Mutating a nanobody against a DUF2642 domain-containing protein

A binder at this site has to cover exposed strands that carry aliphatic and aromatic side chains, while accommodating the polar and acidic residues around them. Burying nonpolar surface is generally favorable, but burying an unpaired charge is costly. The target was a DUF2642 domain-containing protein from Bacillota, and the binder was a 118-residue nanobody. All structures were predicted, and every effect described here comes from a computed assessment of the interface rather than a measurement.

Target sequence: MPWQEKIRFLIGQPVGISLTNGQGTSGVLCGTSDRKVLVIEYMYQDQFAMKQYDFYMIQDINGFPPCHNQQPLY

Starting nanobody: EVQLVESGGGLVQPGGSLRLSCAASGYDFSRNANGWYRQAPGKGREFVAAIFGDGDTYYADSVKGRFTISRDNSKNTVYLQMNSLRAEDTAVYYCAAYIARRGLVAYWGQGTQVTVSS

The predicted pose of the binder on its target:
């Protein structure tokens, strides 16, 4: 899966994830465990969740436009 | 504006313990989430632990049962208690803040070195 090679460069970074069912999600990539990708996602009302996506559910993973964690994009 | 300052790293023998601290400022600490990552020489960055505002915690398999993440909202500080340390835990440890503004963004500290050696 071509996106698997990108993971180690995206750990701890905001990512967009396209799923094979045509849906998308976004969050901060934590890594992989037991053939699942782990992502911290913001839900609502100040609630966060660790989401897990099986490898087969993932079409692609992409970083957002380049920026430093301490400086916003223009 | 957002600042994260790690401390508590050092040299420790295998089987020993260390507690890392991360002083946070510049955001609403209690309404956001925090975590720890580490990076060993020649290796990629690795997730260690996360703690959410509701108190839920998550740990990487490699540290589960040995490390404990916690936070003190009155001090705007997140902690990582590391017990039963192994040589494989040698790394620079980075504090992270997960802040939801216009999307979820992660902020990083400068890191603190932990060296486990006999």
């Amino acid at each position: 899966m071509p996106w698997q090679e990108k993971i180690r460069f995206l750990i701890g970074q905001p990512v967009g994830i396209s799923l094979t069912n045509g849906q998308g999600t976004s969050g901060v990539l934590c890594g992989t465990s037991d053939r699942k990708v782990l992502v911290i996602e913001y839900m609502y009302q100040d609630q966060f969740a660790m989401k897990q996506y099986d490898f087969y559910m993932i079409q692609d993973i992409n970083g957002f436009p380049p920026c430093h964690n301490q400086q916003p994009l223009y | 504006e957002v600042q994260l300052v790690e401390s508590g790293g050092g040299l420790v023998q295998p089987g020993g313990s260390l507690r890392l601290s991360c002083a946070a400022s510049g955001y609403d600490f209690s309404r956001n989430a925090n975590g720890w990552y580490r990076q060993a020489p020649g290796k990629g960055r690795e997730f260690v632990a996360a703690i959410f505002g509701d108190g839920d915690t998550y740990y990487a398999d490699s540290v589960k049962g040995r490390f404990t993440i916690s936070r003190d909202n009155s001090k705007n500080t997140v902690y990582l208690q590391m017990n039963s340390l192994r040589a494989e835990d040698t790394a620079v440890y980075y504090c992270a803040a997960y802040i939801a503004r216009r999307g979820l963004v992660a902020y990083w500290g400068q890191g603190t070195q932990v060296t486990v050696s006999s």

Residues are numbered sequentially along each chain, not by an antibody scheme. All mutations were in the nanobody, and each step was made on the current lead, initially the starting design, and compared with it.

Step 1 was Y58D + V105K. In CDR2, Y58 lay against target M50, while V105 in CDR3 had no consistent partner. Predicted affinity fell, and the starting design was kept. The variant could not be placed reliably on the target. Replacing an aromatic ring beside methionine with a carboxylate may have been costly, although the lysine could also have contributed.

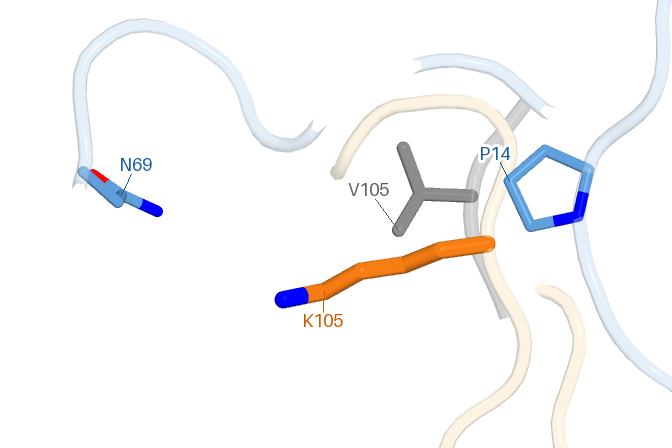
V105K near target P14 and N69, with the old side chain in gray, the new one in orange and target residues in blue. Here and below, any dashes link polar atoms that lie close in one sampled model; only those that persist from model to model count as bonds in the text.

Step 2 combined F52H + Y107K. F52 in CDR2 rested on target I40, F48, A49 and M50, whereas Y107 in CDR3 only grazed target N69. The variant scored far below the current lead and was dropped. Its binding position was uncertain, but polar histidine plausibly suited this hydrophobic patch poorly.

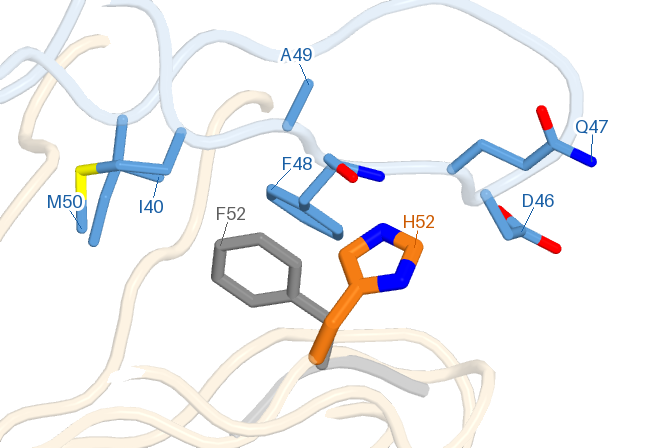
F52H, laid onto the earlier design's pose, with target I40, F48, A49 and M50.

In step 3, A33L + Y98W enlarged CDR1 residue A33, which touched target F48, and CDR3 residue Y98, which touched target V28 and I40. This design was expected to be a much weaker binder and was discarded. No dependable complex emerged. Either larger side chain might have crowded a closely fitted surface.

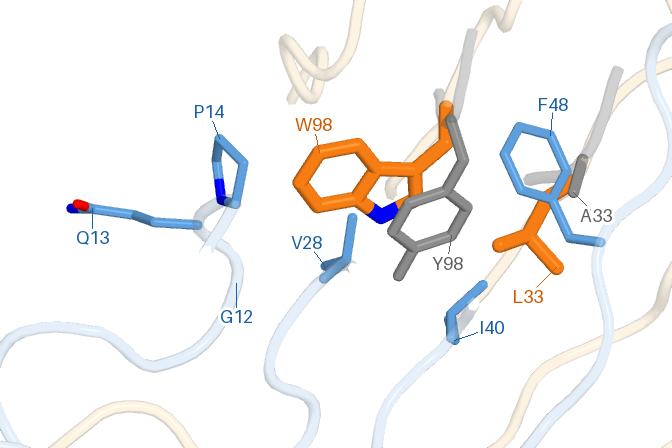
A33L + Y98W with target P14, V28, I40 and F48.

Step 4, A33K + Y107Q, again altered the alanine against target F48 and the tyrosine at the fringe near target N69. Predicted affinity was far lower, so the lead stood. The pose was again unresolved. A long, charged lysine seems ill suited to a methyl group's place beside phenylalanine, but both substitutions at position 33 came with a second mutation.

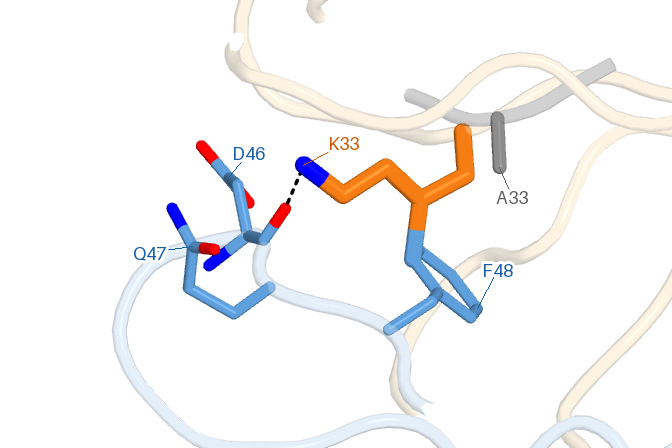
A33K with target D46, Q47 and F48.

Step 5 introduced G53T + A100Y. G53 in CDR2 made no lasting contact, and A100 in CDR3 touched target Y42. The modelled interface improved, and this variant became the current lead. T53 hydrogen-bonded to the backbone of target D46 and leaned on F48, while Y100 kept the contact with Y42. Threonine offers both a hydroxyl and a methyl group, which may suit this boundary between polar and nonpolar surface. The larger ring at position 100 could also have helped.

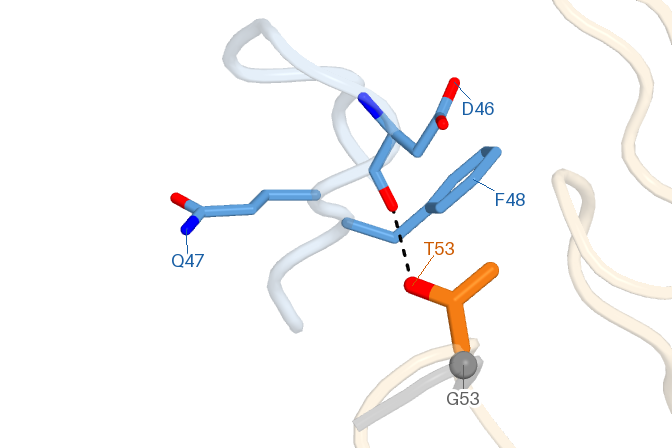
G53T with target D46, Q47 and F48.

Step 6 paired F52L + A106V, changing the phenylalanine on target I40, F48, A49 and M50 and a CDR3 alanine on target V28. Predicted affinity rose sharply, and both mutations were carried forward. L52 retained I40, F48 and A49 but gave up M50, and V106 stayed on V28. Nanobody L104 gained target G27 and lost I40. The contacts alone did not explain so large a gain, though leucine may have fitted the patch more easily and valine may have covered V28 more fully.

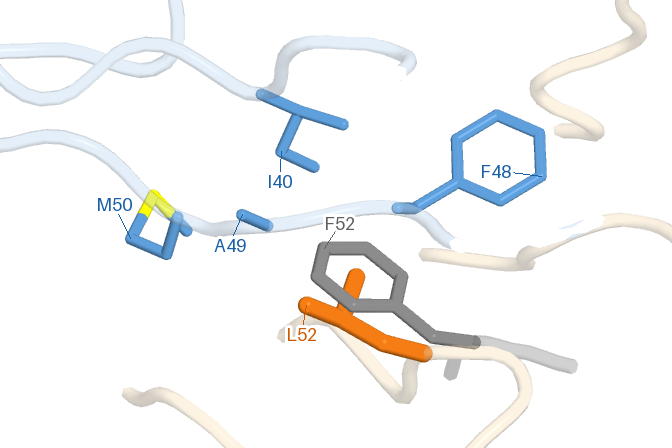
F52L with target I40, F48, A49 and M50.

In step 7, N32A + V105S replaced a CDR1 asparagine that just brushed target F48 and a valine with no regular partner. The variant scored above the current lead and took its place. A32 remained marginal and S105 found no partner, but neighboring V106 now also reached target P14. The benefit may have been indirect, through a small adjustment of the loops.

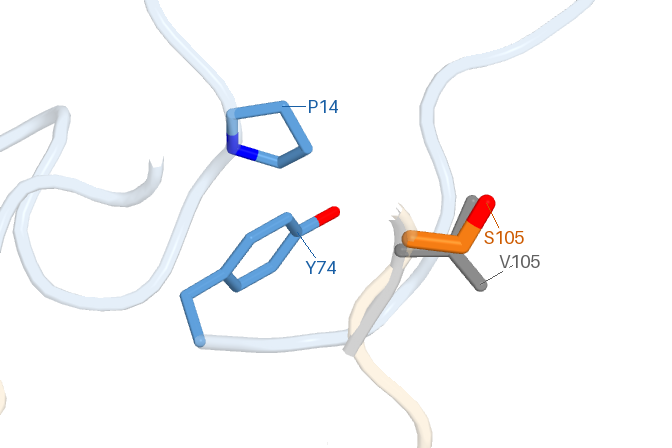
V105S with target P14 and Y74.

Step 8 made Y98I + L104F in CDR3, where Y98 covered target V28 and I40 and L104 covered G27 and V28. The modelled interface deteriorated, and neither mutation was kept. I98 lost I40, while F104 extended to target P14, E41, Y42 and F48. Nanobody Y37 gained a hydrogen bond to the backbone of target L29, and Y100 reached F48. The wider contact evidently did not make up for something else, perhaps the missing tyrosine ring or strain around the phenylalanine.

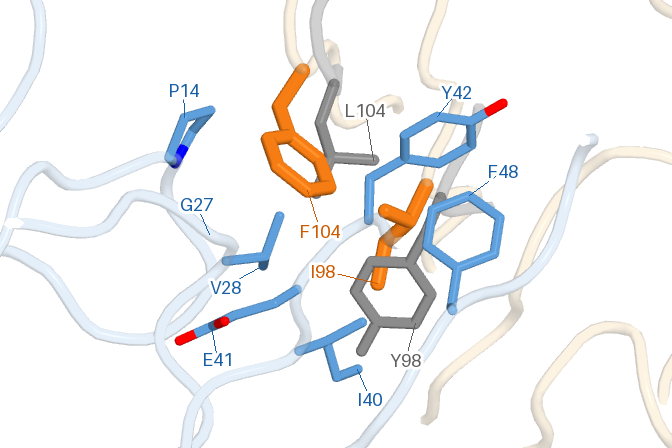
Y98I + L104F with target P14, G27, V28, I40, Y42 and F48.

Step 9 was R31K + D54N. R31 in CDR1 formed a salt bridge with target D46, and D54 in CDR2 had no persistent contact. Predicted affinity was essentially unchanged, and the lead was retained. K31 still lay against D46 without the salt bridge, and N54 remained unengaged. The ion pair therefore appeared dispensable, unless removing the acid at position 54 offset its loss.

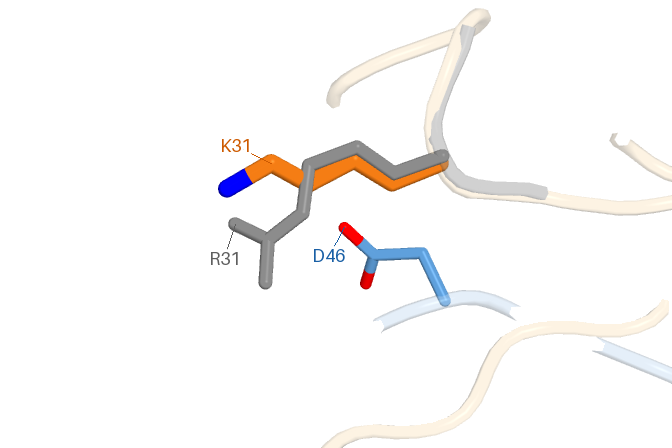
R31K with target D46.

Step 10, R31V + Y98E, changed the arginine paired with target D46 and the tyrosine over target V28 and I40. The result was expected to be a far weaker binder and was set aside. The prediction settled on no trustworthy arrangement. Given the tolerance seen at position 31 in step 9, a glutamate forced against aliphatic side chains was the likelier cause.

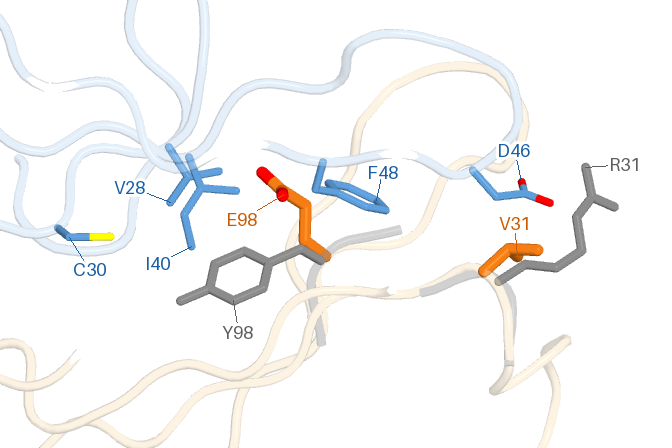
R31V + Y98E, laid onto the earlier design's pose, with target V28, I40 and D46.

Step 11 combined Y58D + I99V, revisiting the tyrosine on target M50 alongside a CDR3 isoleucine with no stable target contact. The variant scored below the current lead and was not adopted. D58 still touched M50, and V99 stayed out of contact. Nanobody F47 picked up target L38, and L52 regained M50. Together with step 1, this suggested that aspartate is a poor neighbor for the methionine, although Y58D was never tested alone.

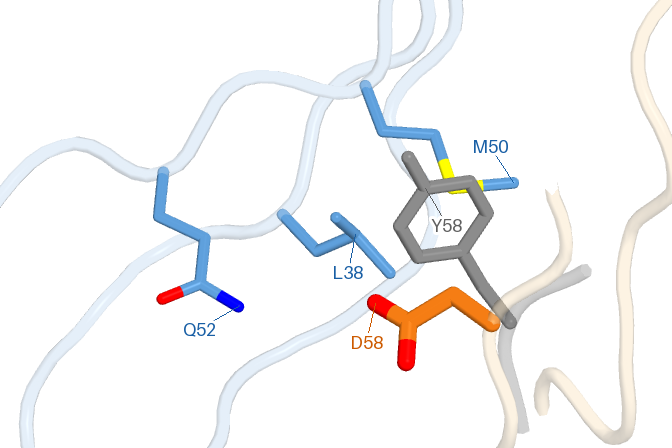
Y58D with target L38, M50 and Q52.

In step 12, R31H + L104Q altered the salt bridge partner of target D46 and the leucine on target G27 and V28. Predicted affinity fell steeply, leaving the lead in place. H31 touched D46 without an ion pair, and Q104 kept the leucine's neighbors. Nanobody Y98 gained contact with target F48 as T53 lost it. Since the bridge had seemed expendable, a polar amide on nonpolar strand surface was the more probable liability.

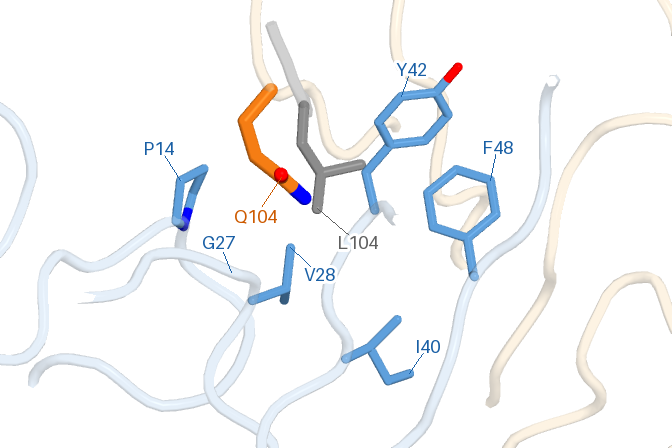
L104Q with target G27, V28, I40 and F48.

Step 13 introduced Y58H + Y100F at the tyrosines facing target M50 and Y42, respectively. The design scored about level with the current lead, which was kept. Both new rings held the same partners, while nanobody F47 gained target M50 and L52 lost I40. A ring may be sufficient at each position, with neither tyrosine hydroxyl contributing much.

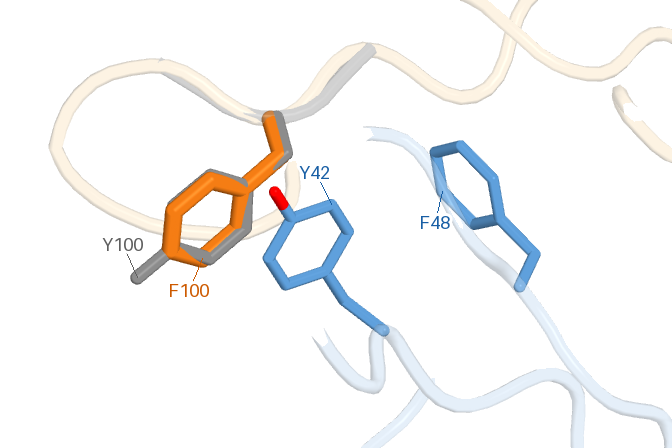
Y100F with target Y42 and F48.

Step 14 paired Y98I + V106Y, at residues that contacted target V28 and I40, and P14 and V28, respectively. The modelled interface deteriorated badly, and the pair was rejected. I98 touched V28, I40 and F48, whereas Y106 left V28 and lay against Q13 and P14. Tyrosine may have been too large for the valine's niche, although Y98I, also present in the smaller decline of step 8, could share the blame.

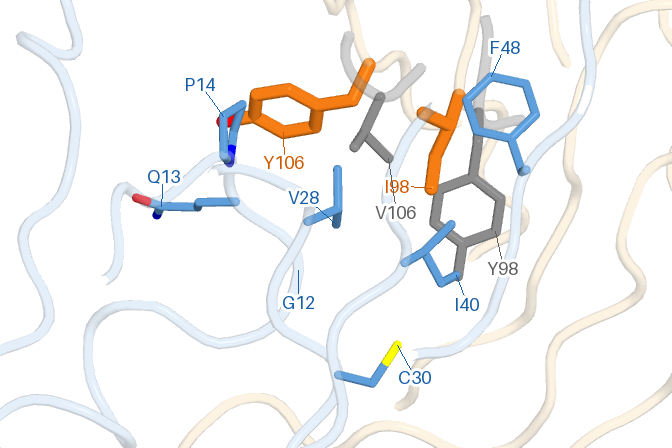
Y98I + V106Y with target Q13, P14, V28, I40 and F48.

Step 15 was A32G + G103E. A32 made glancing contact with target F48, and G103 in CDR3 had no fixed partner. Predicted affinity hardly moved, so the lead stayed the same. G32 still skimmed F48, and E103 only just reached target C67. Both positions seemed peripheral, which would let the glutamate remain in water.

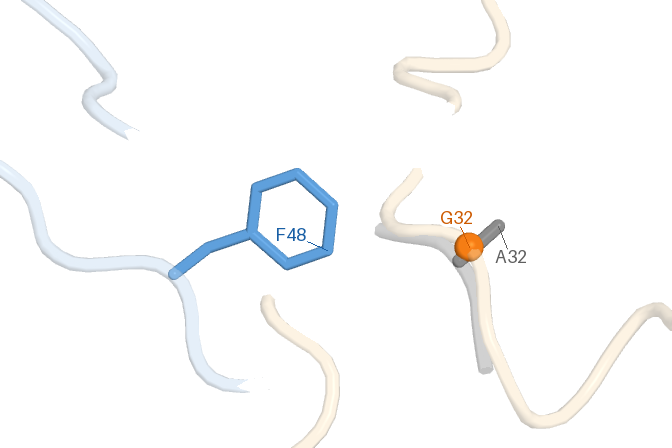
A32G with target F48.

In step 16, D54N + L104T changed the unengaged CDR2 aspartate and the leucine over target G27 and V28. Predicted affinity was lower, and the variant was not taken forward. N54 lightly touched target Q47, T104 kept V28 but lost G27, and nanobody Y98 gained F48. Because D54N had accompanied a neutral result in step 9, the shorter, more polar threonine was the likelier cause.

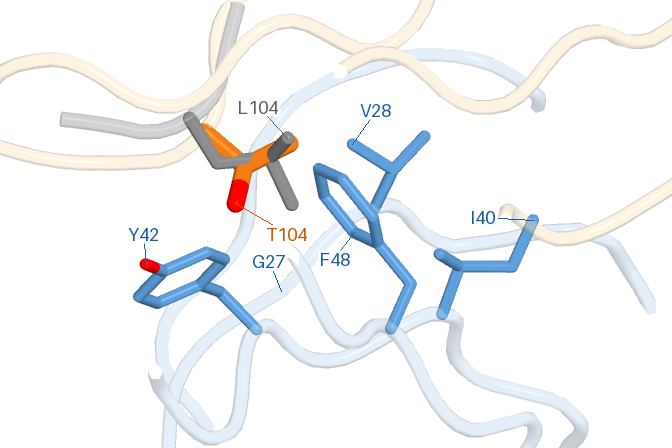
L104T with target G27, V28, I40 and F48.

The best design overall came from step 7 and carried N32A + F52L + G53T + A100Y + V105S + A106V. It had a confidently modelled interface and was expected to be a much stronger binder than the starting nanobody.

Final nanobody: EVQLVESGGGLVQPGGSLRLSCAASGYDFSRAANGWYRQAPGKGREFVAAILTDGDTYYADSVKGRFTISRDNSKNTVYLQMNSLRAEDTAVYYCAAYIYRRGLSVYWGQGTQVTVSS

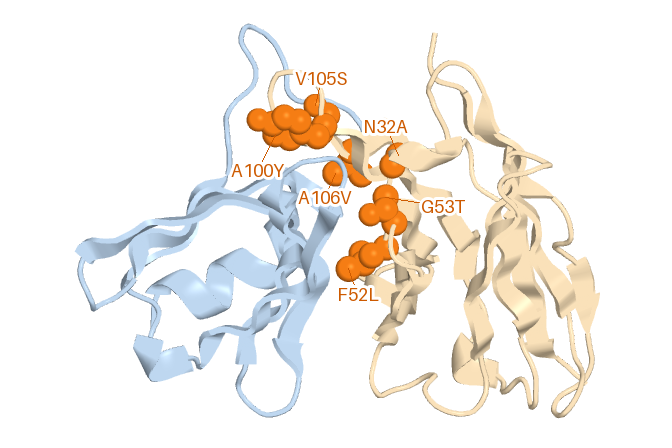
The whole final complex, with the target in pale blue, the nanobody in pale orange and side chains that differ from the start as orange spheres.

The predictions favored closely sized, largely nonpolar side chains over the target's strands, though paired mutations leave each preference an inference. Around target I40, F48 and A49, they favored leucine at nanobody position 52 and a small alanine at 33, with T53 reaching the backbone of target D46. Over target V28 and its neighbors, they favored tyrosine at 98, leucine at 104 and valine at 106. Rings at 58 and 100 suited target M50 and Y42, while the salt bridge from R31 appeared optional.

The nanobody framework also carried part of the interface. Y37, R45 and W108 covered target I11 and G12, F47 touched C30, and D61 hydrogen-bonded to S33, but none was varied. The predictions disfavored designs with charged or polar replacements at 33, 52, 98 or 104, aspartate at 58, the smaller isoleucine at 98, or excess bulk at 33, 98, 104 or 106. Fit and matching polarity appeared to matter more than how many target residues a side chain reached.